Biochemist: The target is a KilA-N domain-containing protein from Bacteroides faecis, possibly just one domain of it: MNTNQIFQYNGSPITFHRGDNVMVNATEMAKPFGKSPKDFLKTEQTKTYVKALSEVRKILSSDLVQVIYGDNGGTWMHEDVALVFVE

The starting design is a 90-residue minibinder: MSLEERLRRLFKENPPMGFTLVGIFMIRYQDEFEEVLKKRGLSMDDFIELLRDSKKFIKFMAMVVELYKSGGYDSVEKVVEMFEKFLDEQ

Predicted starting complex, target first:
């Protein structure tokens, strides 16, 4: 169907997207993982990390965390950000 | 403590982390994995079904984490080698 793949975590779908980098739908992670993308992203620690990651990887901060509307909507996180989010 | 034993502890303490890392790995190298599987008469769906066995999933996750920690995560050659080794051991 395209570059999106869905894997189930305890019956809850979590969508991964393959592009130049792997992106993960963190909104879908919220319920099964007991984590909030909004709460995570609002902290100064996260903002500092995303900025540092942006500089090291040469990736715009807006490409590390994206808010998408419509089909497959949600907060999408670059693979490196998603790994910190789920810690 | 063995690598597998350490990873079983990590998985019990943070299953979302293990799941996420494996998911990223599978998507990032999807084409390479599909080619390896095709040579063995298998589809990606066959592989996903194999991983429903928790012992096999934990072993695969352990190999992925080891590769990640060793710096082999970005080497297609090492990723394919790891994947072939996993399949050969099943």
């Amino acid at each position: 169907m395209n570059t999106n793949q869905i894997f189930q975590y305890n019956g809850s779908p979590i969508t991964f997207h393959r592009g130049d980098n792997v992106m993960v739908n963190a909104t879908e992670m919220a319920k099964p993982f007991g984590k909030s993308p909004k709460d995570f992203l609002k902290t100064e620690q996260t903002k500092t990390y995303v900025k540092a990651l942006s500089e090291v990887r040469k990736i715009l901060s807006s490409d590390l965390v994206q808010v998408i509307y419509g089909d497959n909507g949600g907060t999408w996180m670059h693979e490196d950000v998603a790994l910190v989010f789920v810690e | 403590m063995s690598l597998e034993e350490r990873l079983r502890r990590l998985f019990k303490e943070n299953p979302p982390m293990g799941f996420t890392l494996v998911g990223i790995f599978m998507i990032r190298y999807q084409d390479e994995f599909e080619e390896v599987l095709k040579k063995r008469g298998l589809s990606m769906d066959d592989f996903i079904e194999l991983l429903r066995d928790s012992k096999k999933f934990i072993k695969f996750m352990a190999m992925v984490v080891e590769l990640y920690k060793s710096g082999g995560y970005d080497s297609v050659e090492k990723v394919v080698e790891m994947f072939e080794k996993f399949l050969d051991e099943q």

How does it sit?

Structural biologist: Every structure and binding effect here is computed, not measured. The binder lays its second helix against the target. Binder F19 rests among target F7, Q8, Y9, I14, F16 and F33, while binder T20, I24 and I27 cover a largely hydrophobic surface including target M29, L83, F16 and V22. Binder R28 and D31 form salt bridges with target E79 and R18, respectively.

Biochemist: If the binder acquires the mutation T20A, which way does binding move?

Structural biologist: Sharply downward, the prediction says. T20 touches target M29 and L83, and with alanine no reliable pose emerges. The smaller side chain probably leaves that patch underfilled.

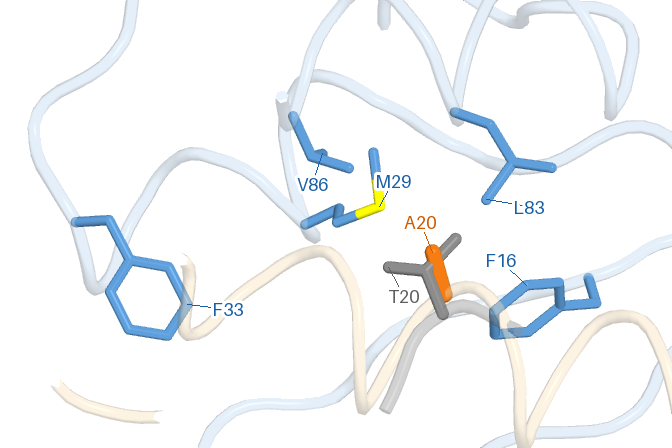
Binder T20A is shown with the old side chain gray, the new one orange, and target residues including M29 and L83 blue. The close-ups each come from a single predicted structure, whose polar contacts are dashed; the discussion ignores those that don't recur across predictions.

Biochemist: What's the likely effect of F19I+D31Y?

Structural biologist: A large predicted loss. This replaces both the ring in the target's aromatic cluster and the charge paired with target R18, and the binder's placement becomes uncertain. Either mutation could be responsible.

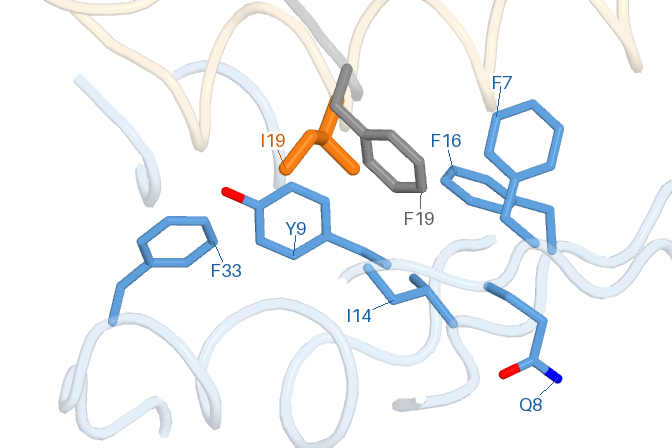
Binder F19I is shown among target F7, Y9, I14, F16 and F33.

Biochemist: How does P15L+G23M stack up against the running best?

Structural biologist: Behind it in predicted binding. Binder P15 leans on target Y9, and G23 just grazes target F7 and F16. The variant has no dependable pose. Methionine may crowd those rings, or losing proline may alter the start of the helix.

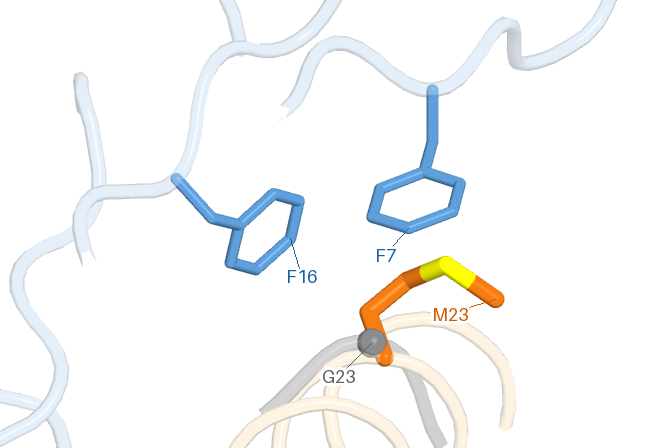
Binder G23M appears beside target F7 and F16.

Biochemist: Give me the expected outcome of P16I.

Structural biologist: Binding is expected to be impaired. P16 sits against target F33 early in the helix, and isoleucine leaves the docking unresolved. Proline's compact, rigid ring may suit that spot.

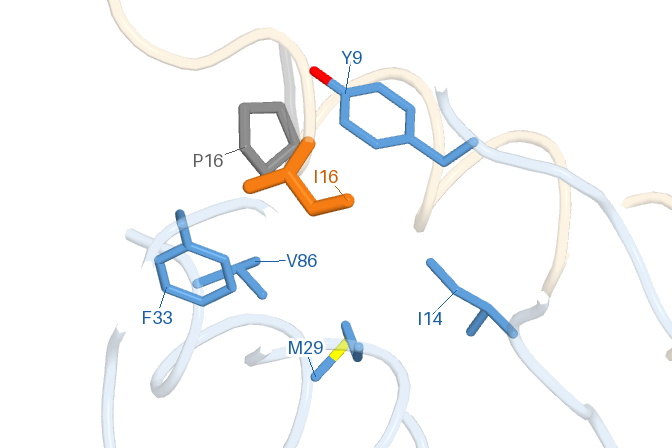
Binder P16I is drawn with target Y9, M29, F33 and V86.

Biochemist: Suppose the next step brings I24Y+Q30H. Where does binding go?

Structural biologist: Far down, by prediction, with no convincing pose. Binder I24 nestles among target F16, V22, E79 and L83, whereas Q30 only brushes target Q5 and R18. An oversized tyrosine is plausible, but the mutations aren't separated.

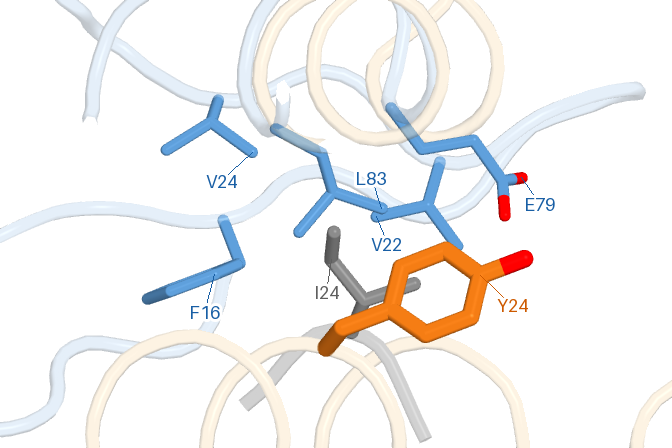
Binder I24Y is overlaid on the earlier design's pose, near target F16, V22, E79 and L83.

Biochemist: What is I27Y+Y73I likely to do?

Structural biologist: It brings a large computed loss. Binder I27 fits against target Q5, F7, F16, R18 and V22, while Y73, in a binder loop, hardly reaches target E79. Position 27 may lack room for a ring, though without a trustworthy pose that remains a guess.

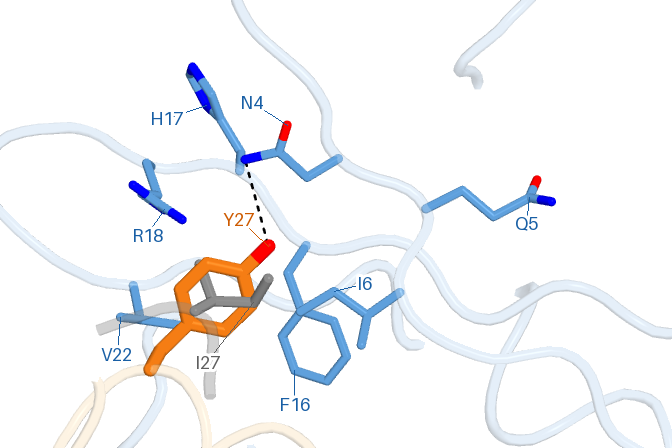
Binder I27Y is shown with target Q5, F16, R18 and V22.

Biochemist: How does T20L+M26Y compare with the running best?

Structural biologist: Roughly level in predicted binding, so the starting design stays. Leucine keeps target M29 and L83 and adds F16, A82 and V86, while tyrosine meets target F7 as methionine does. Binder P16 and M17 also reach target V86 and E87, respectively. The bulk seems tolerated, but the extra contacts bring no evident benefit.

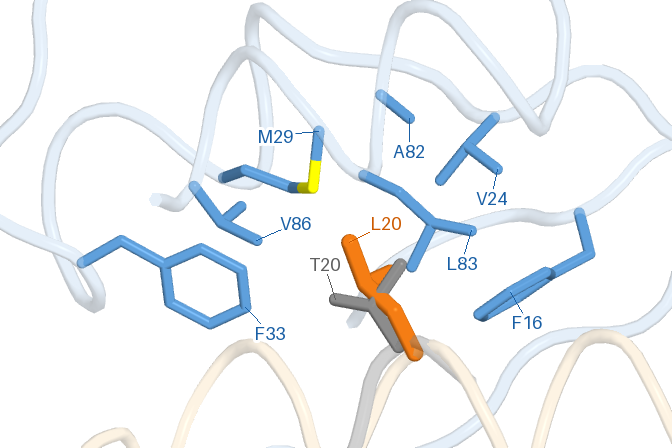
Binder T20L appears among target F16, M29, A82, L83 and V86.

Biochemist: What outcome should I expect from F19Q?

Structural biologist: Severely impaired binding is predicted, and the pose is no longer well defined. This isolates position 19: a polar amide presumably cannot replace phenylalanine against target F7, Y9, I14, F16 and F33.

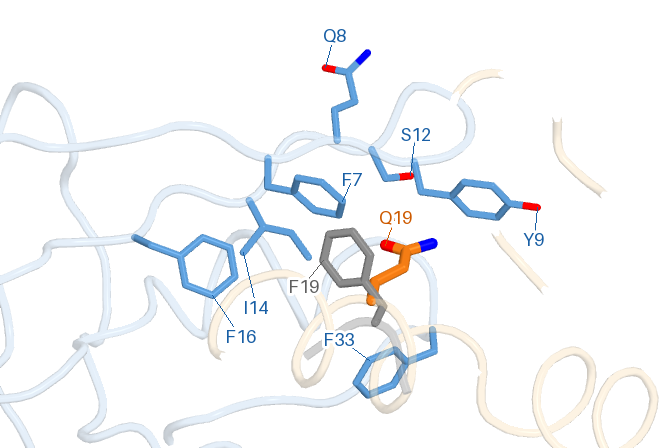
Binder F19Q is drawn with target F7, Y9, I14, F16 and F33.

Biochemist: If the running best takes on I27V, which direction does binding move?

Structural biologist: Upward, by prediction, making this the new running best. Valine keeps target Q5, F16, R18 and V22, although the F7 contact drops out here. Being one carbon smaller, it may let the helix settle more comfortably on the target's strands.

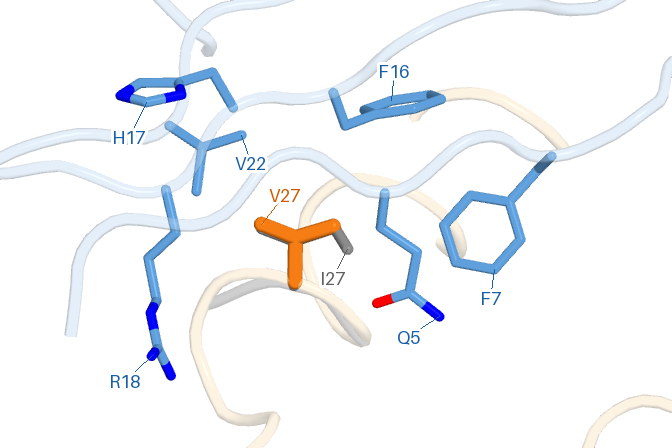
Binder I27V is shown beside target Q5, F7, F16, R18 and V22.

Biochemist: With V27 in place, what's the likely effect of F19L+L21M?

Structural biologist: A predicted loss in binding. Leucine at 19 touches only target Y9 and M29, giving up most of the aromatic cluster, and methionine at 21 loosens the contact with target L83. Binder N14 gains a hydrogen bond to the backbone of target V86, and binder P15 and P16 pick up target F33 and V86, apparently without compensating.

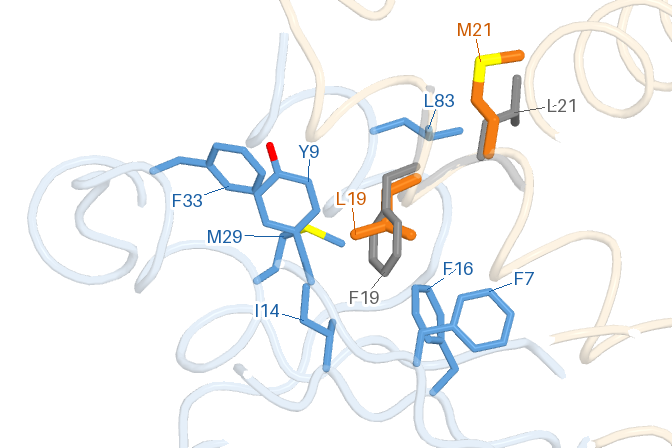
Binder F19L+L21M appears with target F7, Y9, F16, M29, F33 and L83.

Biochemist: How does S54E stack up?

Structural biologist: About level in modelled binding, so it isn't kept. Neither serine nor glutamate at this position in the binder's fourth helix makes lasting contact with the target.

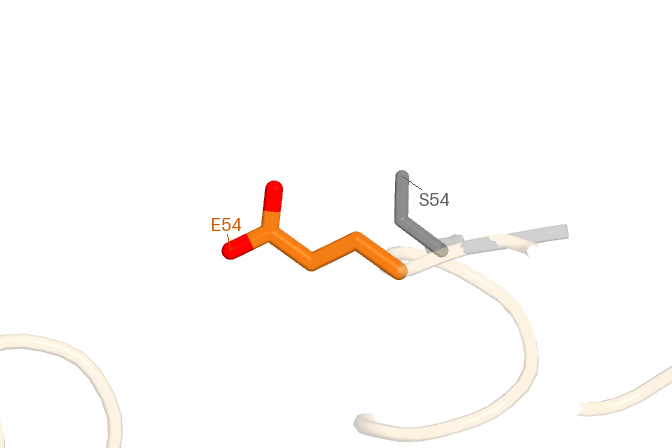
Binder S54E is shown with no target residue close enough to draw.

Biochemist: Give me the expected outcome of L7A.

Structural biologist: Binding is predicted to improve, and L7A joins I27V in the running best. Position 7 lies in the binder's first helix, without steady target contact before or after, so the contacts don't explain the gain.

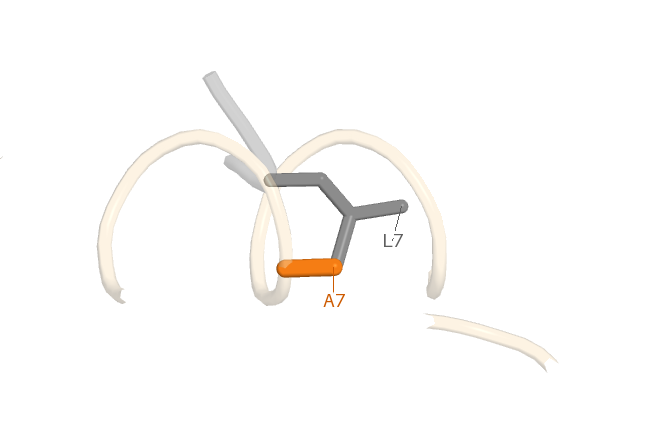
Binder L7A appears without any target residue in drawing range.

Biochemist: Suppose we add P16M. Which way does binding go?

Structural biologist: Downward, in the prediction. Where proline touches target F33, methionine also reaches M29, K35, F85 and V86. But binder F19 loses target F16 and F33, and binder T20 loses target L83. The longer side chain seems to gain at the edge by disturbing the centre.

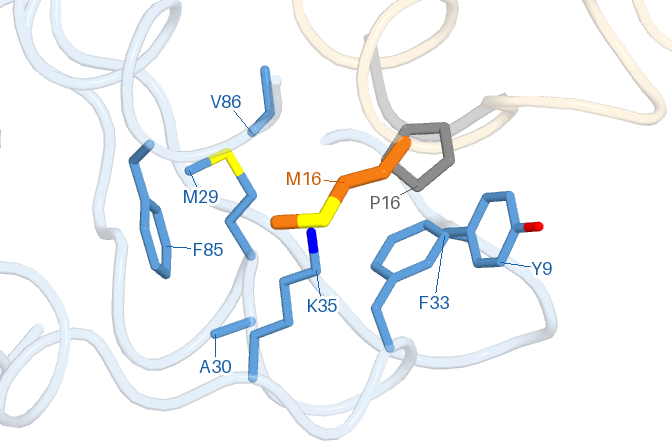
Binder P16M is drawn among target M29, F33, K35, F85 and V86.

Biochemist: What's the likely effect of F19Y+L21F?

Structural biologist: A large loss in predicted binding. Tyrosine retains only target F7 and Y9, phenylalanine at 21 scarcely meets target L83, and binder V27 loses a contact with target F7 that the running best has regained. The hydroxyl may be unwelcome in the hydrophobic cluster, though bulk at 21 could also matter.

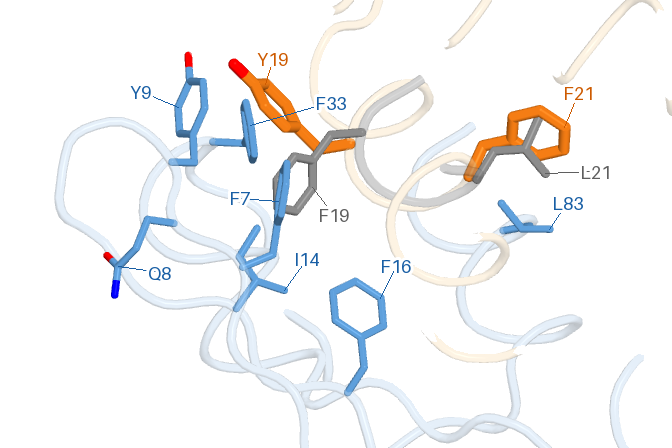
Binder F19Y+L21F is shown with target F7, Y9, F16, F33 and L83.

Biochemist: Where does Q30L+Y73K stand against the running best?

Structural biologist: Ahead in predicted binding, and both mutations carry forward. Binder Q30 by now hydrogen-bonds to target Q5; leucine gives up that bond but keeps the packing. Binder I48, in the third helix, gains target F7. Position 73 has no steady target contact either way, yet neither mutation can take sole credit.

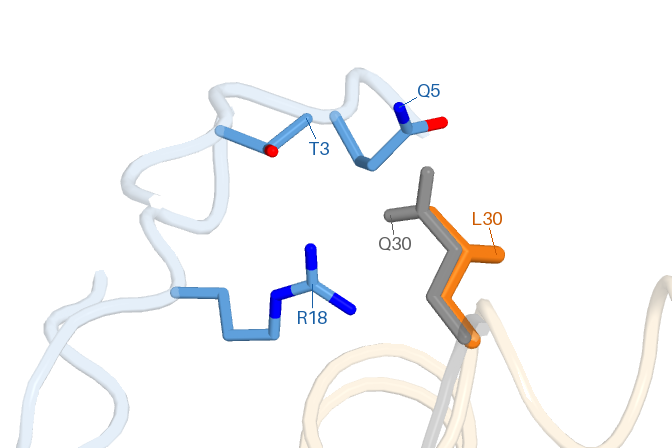
Binder Q30L appears beside target T3, Q5 and R18.

Biochemist: And the expected outcome of R6F+M17L?

Structural biologist: Improved binding is predicted, so both are kept. Leucine at 17 holds target L83 and V86 while dropping methionine's contact with E87, and position 6 stays off the interface. Binder Y68 gains target L83, and binder N14 loses its hydrogen bond to the backbone of target V86. Leucine may suit this aliphatic patch, but the gain belongs to the pair.

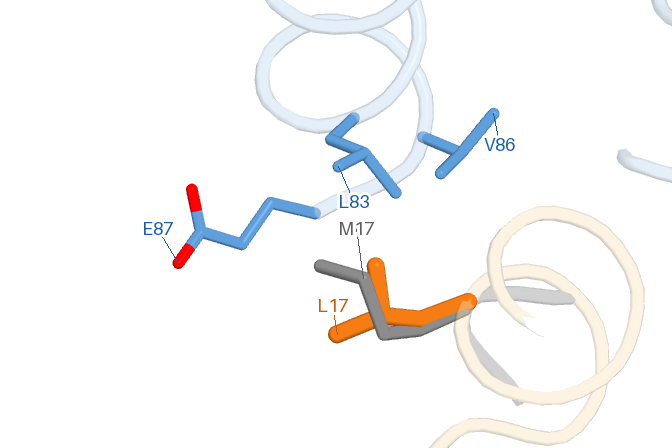
Binder M17L is drawn with target L83, V86 and E87.

Biochemist: If the running best acquires I24R+D31E, where does binding move?

Structural biologist: Steeply downward, by prediction, with no credible pose. Arginine puts a long, charged side chain where isoleucine meets target F16, V22 and L83, which probably costs more than nearby target E79 can repay. Glutamate keeps the charge at 31, but its extra length might disturb the bridge to target R18.

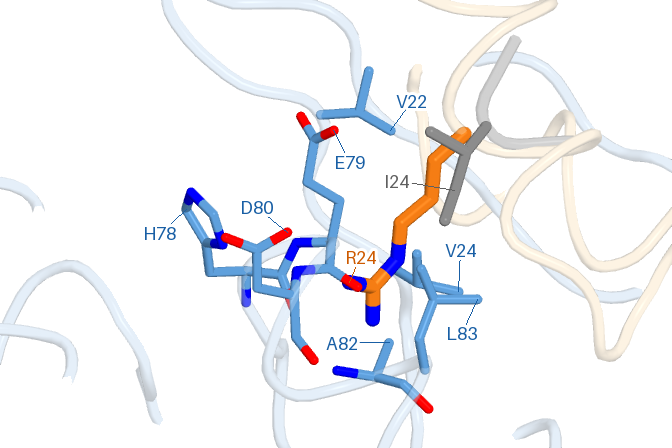
Binder I24R is overlaid on the earlier design's pose, near target V22, E79 and L83.

Biochemist: Which design is best overall?

Structural biologist: The one carrying R6F+L7A+M17L+I27V+Q30L+Y73K, with a confidently modelled interface and far better predicted binding than the start: MSLEEFARRLFKENPPLGFTLVGIFMVRYLDEFEEVLKKRGLSMDDFIELLRDSKKFIKFMAMVVELYKSGGKDSVEKVVEMFEKFLDEQ

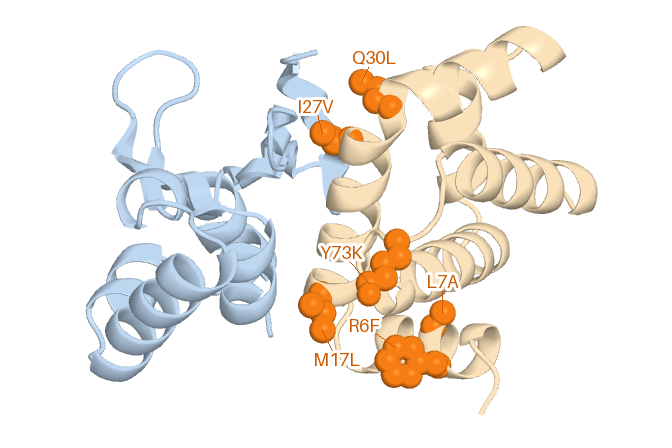
The final complex shows the target pale blue, the binder pale orange, and side chains that differ from the start as orange spheres.

Biochemist: So what does this target want from a binder?

Structural biologist: The predictions favor a helix with a closely fitted hydrophobic face. That means phenylalanine at binder 19 for the target's aromatic cluster, isoleucine at 24 against target F16, V22 and L83, and the smaller valine at 27. Binder 20 seems to need more than alanine, with threonine sufficient, and proline fares best of those tried at 16.

Around that centre, the favored design has leucines at 17 and 21 on target L83, leucine at 30 on target Q5, and binder M26 and I48 on target F7. Binder R28 and D31 keep their salt bridges to target E79 and R18, though no step tests those alone.

The predictions argue against replacing binder F19 and, less certainly because the mutations come paired, against bulk at 23, tyrosine at 24 or 27, and charge at 24. Extra contacts at the rim don't appear worth loosening the centre.